Q: The target is a bacterial sensory transduction regulator from Porphyromonas, possibly one domain of it: MSFFDKFKKQGSAAFAPSMVLPAVMEALTEAGFSPVRESATLVKYAEGSVLSYFCYREDEPDFLMAQANFERGAFGTEEELLLLRACAKTNCLQKAGKAYIDEQGDLSFTVENFLPWGTPIGLLTLYMRKALASTIAFFHETLQGLAEEAKVG

The starting minibinder is: SIVPDALKELKRIAQIEKRLGATEDAIRAIADRLLEVLRSASPEEREAVREQGRRFQRLFGSDRFEAVIEQ

Computed backbone of the complex, before any changes:
């Protein structure tokens, strides 16, 4: 029995893969959101005006992701250097979140976590939602500051 | 018209599914939804939907979007 097999066995009864997104739905609902099961892999919810998603595949049962996507110009500038610098600062200074320019040239923000057996899915959902919202807000503030410096400088 | 908003949402979903590994089931579902958007589109809107189909074909490396592109 490998090291990972031992830990998987300890936590396997705490969740069934088919129950992960229902638990996400329940947690978001209890926190006051109005989530919608968008598909077999996606739960959609609105964080204010920001559409956000929790994402889970039953064939990768140990991984949960939250994501929000924005068009490149959504924050008032499309200038690549400023966007990359804001992403870099966000990735350095924000806990658990990622910001990047995606393959379509737009902005993506993610929070990603493994689901060890025994993970309290509902509580994790609320932490991940909060981290995603915080990451987006930090990026926005940072980009605004960088854009103002570029005008003055 | 509902077409611009539907295209935006499909663009978001496509990027998420690409990040998740772009399973054949996910690609098929996106292609089916894009066909539904095409069926709802006015003649003026149809080229925008076809262009989105070409972008998804490049994004996923998949010929499942040919039905949209060729209509």
């Amino acid at each position: 029995m490998s090291f990972f097999d031992k830990f998987k066995k300890q936590g396997s009864a705490a969740f069934a893969p088919s129950m992960v997104l229902p638990a996400v739905m329940e947690a978001l609902t209890e926190a006051g959101f109005s989530p919608v099961r968008e598909s077999a892999t996606l739960v959609k919810y609105a964080e204010g005006s920001v559409l956000s998603y929790f994402c889970y595949r039953e064939d990768e049962p140990d991984f949960l992701m939250a994501q929000a996507n924005f068009e490149r110009g959504a924050f008032g500038t499309e200038e690549e250097l400023l966007l990359l610098r804001a992403c870099a600062k966000t990735n350095c200074l924000q806990k658990a979140g990622k910001a990047y320019i995606d393959e379509q040239g737009d902005l993506s923000f993610t929070v990603e976590n493994f689901l060890p057996w025994g993970t309290p899915i509902g509580l994790l959902t609320l932490y991940m939602r909060k981290a995603l919202a915080s990451t987006i807000a930090f990026f926005h503030e940072t980009l605004q500051g960088l854009a103002e410096e570029a005008k003055v400088g | 018209s509902i077409v611009p908003d539907a295209l935006k949402e499909l663009k978001r979903i496509a990027q998420i599914e690409k990040r998740l590994g772009a399973t054949e089931d996910a690609i098929r579902a996106i292609a089916d939804r894009l066909l539904e958007v095409l069926r709802s589109a006015s003649p003026e809107e149809r080229e925008a939907v076809r262009e989105q189909g070409r972008r998804f074909q490049r994004l996923f490396g998949s010929d499942r979007f040919e039905a949209v592109i060729e209509q």

A: All structures and outcomes here are computed predictions, with no binding measurements behind them.

Q: What does L to D at binder position 20 do?

A: It is predicted to be neutral, so the starting design remains the lead. In helix 1, L20 rests on target C55 and M65. Aspartate loses M65 and nears the like charge of target E60, but keeps a backbone hydrogen bond to target R57. Binder G21 adds another, perhaps compensating.

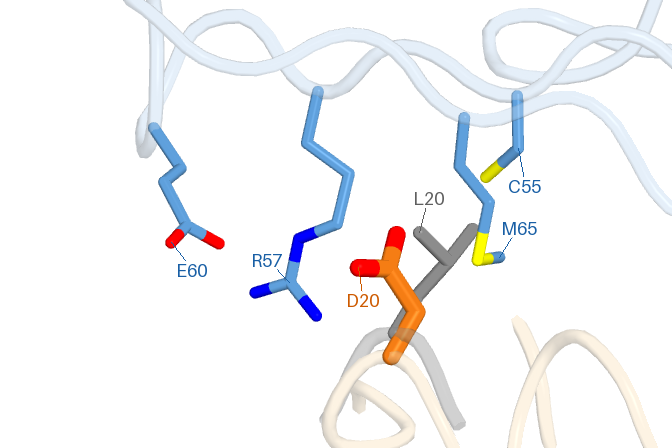
L to D at position 20 near target C55, R57, E60 and M65, with the old side chain gray, the new orange and the target blue. These views use one predicted model apiece and draw its polar contacts as dashes; the text goes by what most predictions agree on, which may be fewer bonds.

Q: What about K to E at position 8 with R to I at position 19?

A: The variant ranks worse and has no reliable pose. In the lead, binder K8 grazes target E71, while R19 lies against target M65 and forms a salt bridge with E112. Losing that bridge or placing an acid near E71 could be responsible.

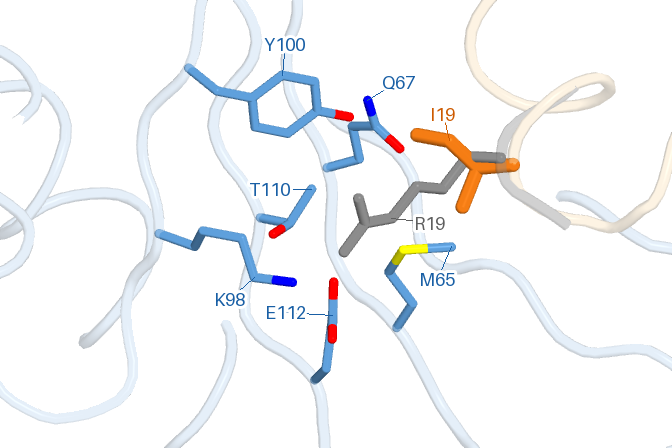
R to I at position 19, near target M65, K98 and E112.

Q: And E to M at position 9 with I to E at position 16?

A: This is a large predicted loss, and the model cannot place the binder confidently. The changes remove binder E9's salt bridge to target K44 and put a charge where I16 meets target Y53, C55 and Q67. Either might be costly.

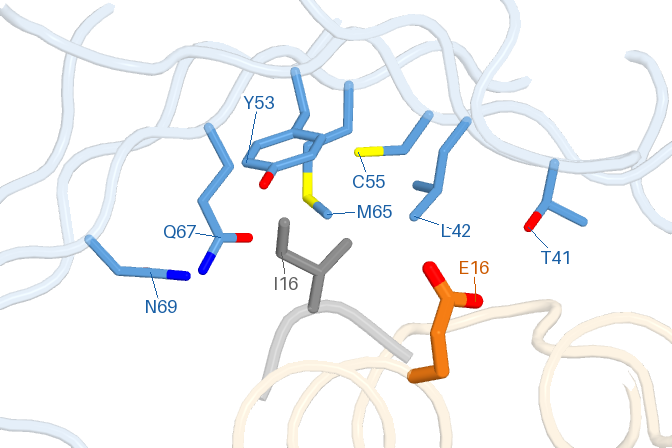
I to E at position 16, overlaid on the earlier pose, near target Y53, C55 and Q67.

Q: How do Q to A at position 15 and L to M at position 20 fare?

A: The pair is predicted to be beneficial and becomes the current lead. Alanine gives up a hydrogen bond to target Q104. Methionine keeps target C55 and M65 and also reaches R57 and F63. Its flexible chain may fit this largely nonpolar patch better, though neither change is tested alone.

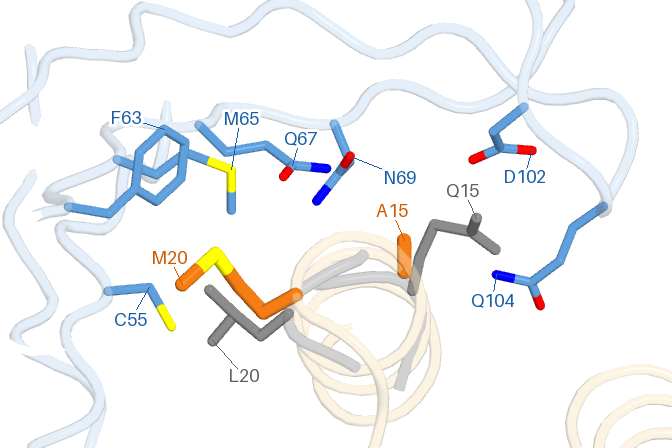
L to M at position 20 and Q to A at position 15, near target C55, F63, M65 and Q104.

Q: What comes of I to L at position 13 with L to A at position 59?

A: Binding is much less likely, by the model. Binder residue 13 trades target E38 and L42 for Y53, while in helix 3 alanine barely reaches E103 and loses Q104. Packing thins at both sites, so the blame cannot be assigned.

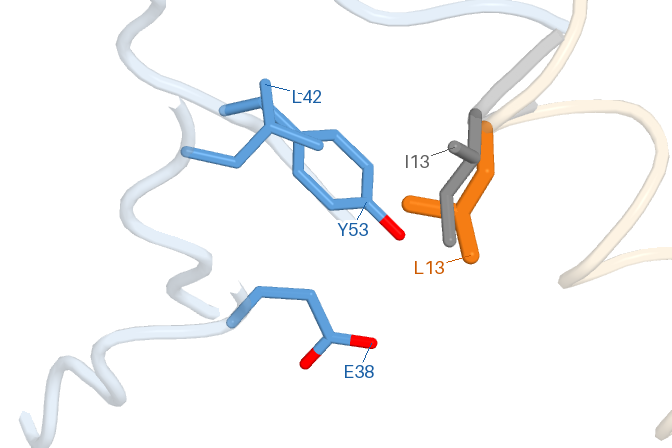
I to L at position 13, near target E38, L42 and Y53.

Q: And E to Y at position 9 with R to L at position 12?

A: The variant ranks far worse. Tyrosine hydrogen-bonds to target E38 but gives up the K44 salt bridge and a hydrogen bond to Y53. Binder residue 12 moves from target L51 and Y53 to N69. The new contacts apparently fail to replace the old.

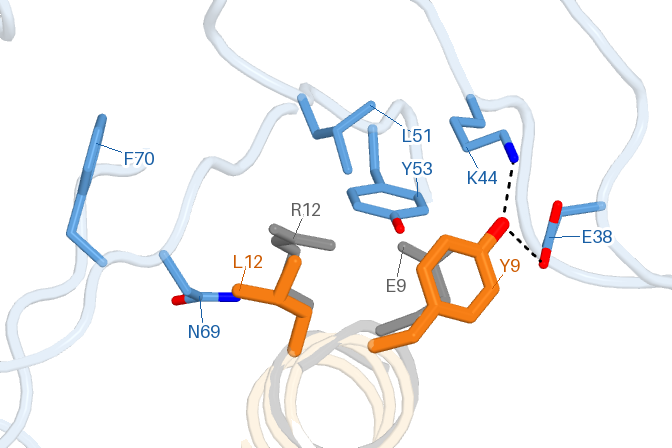
E to Y at position 9 and R to L at position 12, near target E38, K44, Y53 and N69.

Q: What about I to Y at position 16?

A: It is predicted to be very harmful. The ring swaps target Y53 and Q67 for L42 and M65, while binder M20 loses C55 and M65, and binder E17 loses its hydrogen bond to T41. Tyrosine seems bulky enough to displace its neighbours.

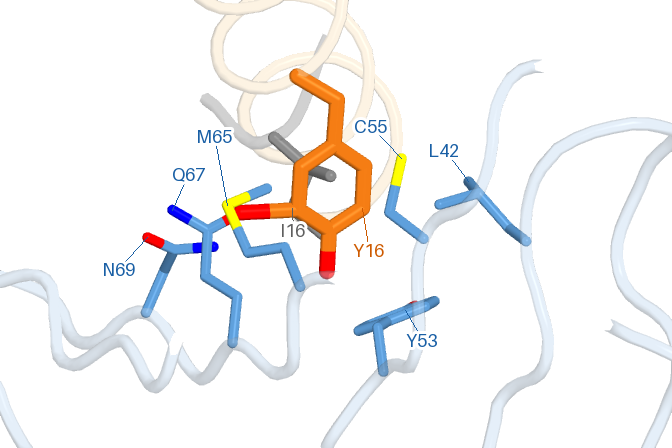
I to Y at position 16, near target L42, Y53, C55 and M65.

Q: And R to F at position 12?

A: This is a predicted gain and joins the current lead. Arginine lies against target L51 and Y53, whereas phenylalanine settles on N69, F70 and E71, a stretch that may suit a flat ring. Binder K8 also gains packing with target E71, and I13 with Y53.

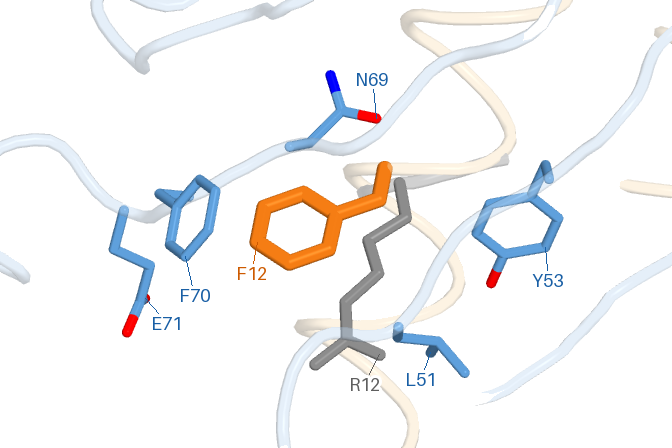
R to F at position 12, near target L51, Y53, N69, F70 and E71.

Q: What does E to M at position 17 do?

A: It is predicted to be harmless, but is not carried forward. A hydrogen bond to target T41 gives way to nonpolar contact with L42, apparently an even trade.

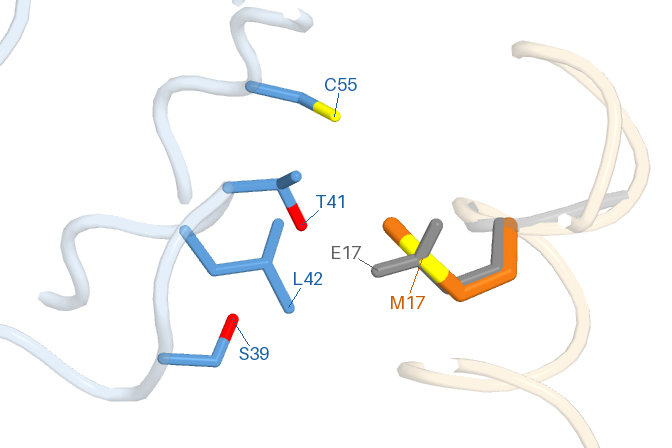
E to M at position 17, near target T41 and L42.

Q: How about I to D at position 16 with R to L at position 19?

A: Together they are predicted to be strongly deleterious. Aspartate hydrogen-bonds to target Q67 and N69 but leaves Y53. Leucine keeps target M65 while losing the E112 salt bridge and a hydrogen bond to Y100. Burying an acid, losing arginine's partners or both could explain it.

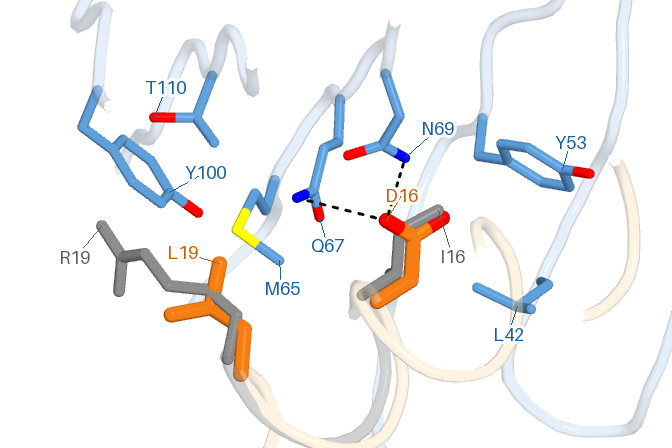
I to D at position 16 and R to L at position 19, near target Y53, M65, Q67 and Y100.

Q: And F to L at position 12?

A: It ranks far worse. Leucine keeps target N69 but leaves F70 and E71 for L51, Y53 and A68. Binder I13 also loses target E38, and E17 loses T41. Being nonpolar seems insufficient here, so the ring's shape probably matters.

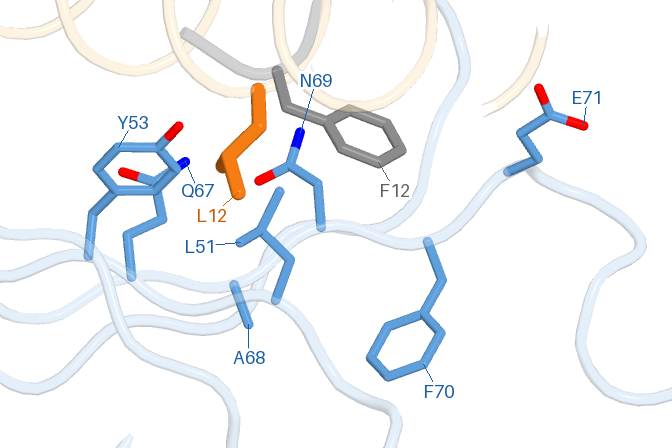
F to L at position 12, near target L51, Y53, N69 and F70.

Q: What about K to R at position 8 with A to P at position 15?

A: The predicted loss is large. Arginine leaves target E71, and the backbone hydrogen bonds from binder K11 to target Q104 and from G21 to R57 disappear. Proline could distort helix 1, although its effect is not isolated.

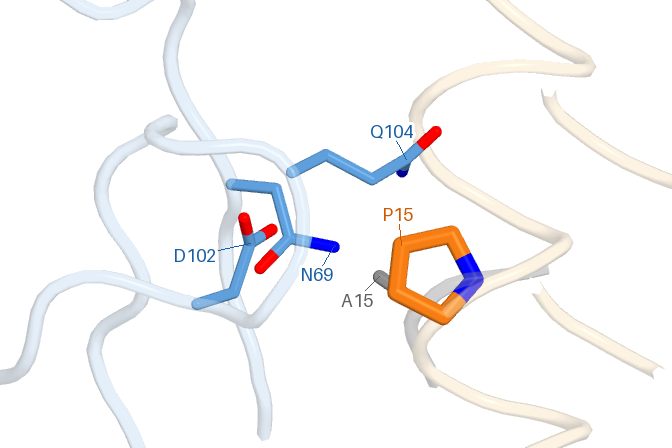
A to P at position 15, near target N69, D102 and Q104.

Q: What happens with E to R at position 9?

A: The variant is far less likely to bind, by the model. Arginine keeps target L51 but loses the K44 salt bridge and the Y53 hydrogen bond. Those links appear to outweigh both the like charge of nearby target E38 and a new bridge from binder K8 to target E71.

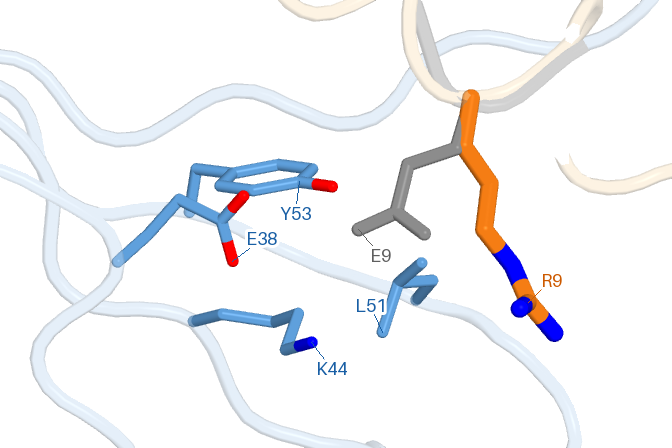
E to R at position 9, near target E38, K44, L51 and Y53.

Q: And A to F at position 29?

A: The change is predicted to be helpful and enters the current lead. On helix 2, alanine makes no consistent target contact, while phenylalanine reaches target E38 and S39. The added surface probably explains the gain, even though binder G21 loses its hydrogen bond to target R57.

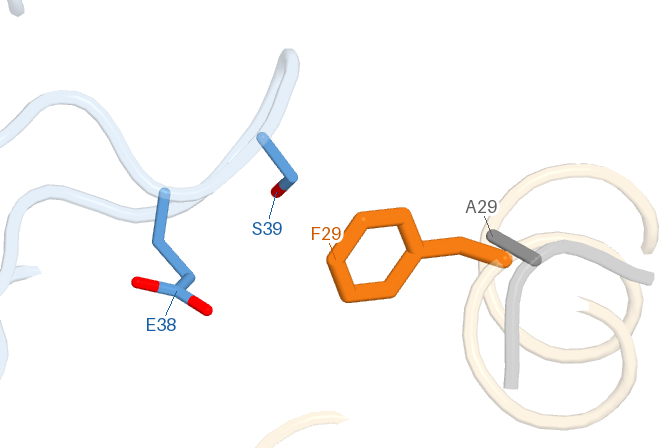
A to F at position 29, near target E38 and S39.

Q: How do I to V at position 16 and T to G at position 23 fare?

A: The variant ranks about level, leaving the current lead in place. Valine, also branched and nonpolar, retains target Y53, C55 and Q67. Glycine, in the binder's loop, loses most of threonine's contact with target R57.

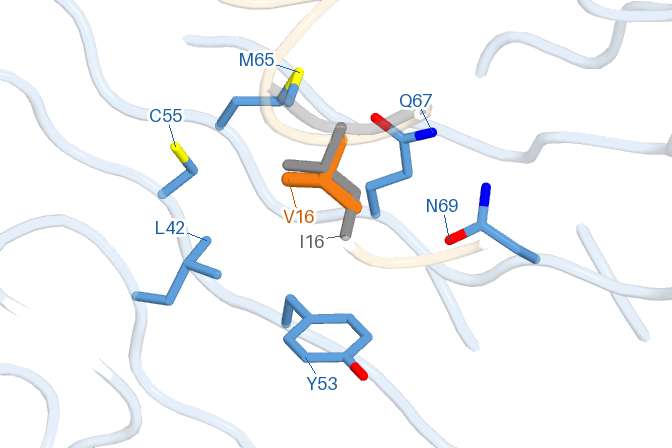
I to V at position 16, near target Y53, C55 and Q67.

Q: And T to G at position 23 with L to Y at position 38?

A: These are predicted to be neutral and are not kept. Glycine again only brushes target R57, suggesting that threonine's contact is dispensable. Binder position 38, on helix 2, has no lasting target contact with either side chain.

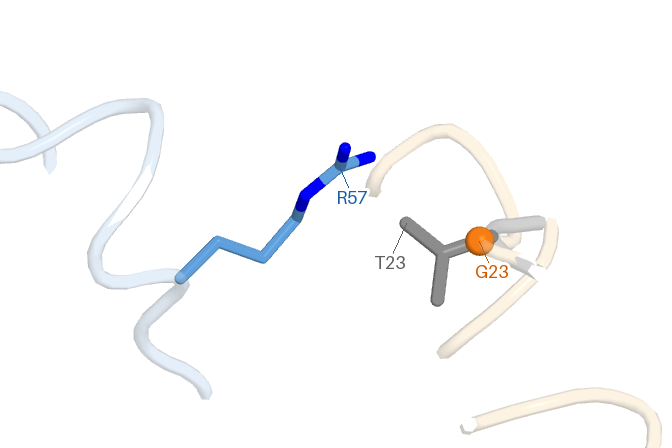
T to G at position 23, near target R57.

Q: What about F to L at position 12, now with binder F29 present?

A: It is again predicted to be very harmful. Leucine shifts from target F70 and E71 toward L51, Y53 and A68, and the salt bridges from binder K11 to target E71 and K18 to E103 vanish. The ring may help position the whole helix.

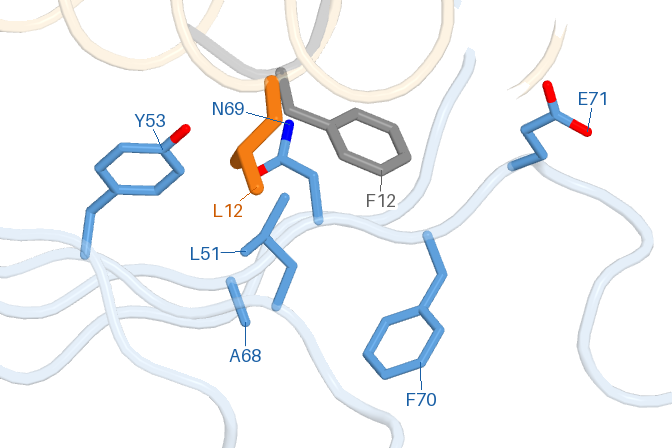
F to L at position 12, near target L51, Y53, F70 and E71.

Q: Which design is best overall?

A: It carries R to F at position 12, Q to A at 15, L to M at 20 and A to F at 29. It ranks far better than the start, with a confidently predicted interface: SIVPDALKELKFIAAIEKRMGATEDAIRFIADRLLEVLRSASPEEREAVREQGRRFQRLFGSDRFEAVIEQ

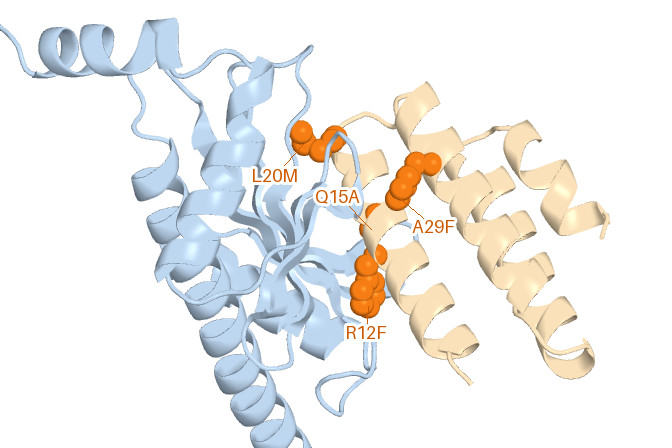
The final complex, with the target pale blue, the binder pale orange and the changed side chains as orange spheres.

Q: What does this target want from a binder?

A: The predictions favor helix 1 lying across the target's strands, with phenylalanine at position 12 against target N69, F70 and E71, a compact branched side chain at 16 against Y53, C55 and Q67, and glutamate at 9 facing K44 and Y53. A ring at position 29 extends the interface to target E38 and S39.

Paired changes give weaker support for methionine at binder position 20 with alanine at 15, and for keeping I13, R19 and L59. Positions 17 and 23 look tolerant, and 20 also accepts aspartate.

The predictions disfavor leucine at binder position 12, tyrosine at 16 and arginine at 9. Acids at 16 and proline at 15 also look risky, though they appear only alongside other changes.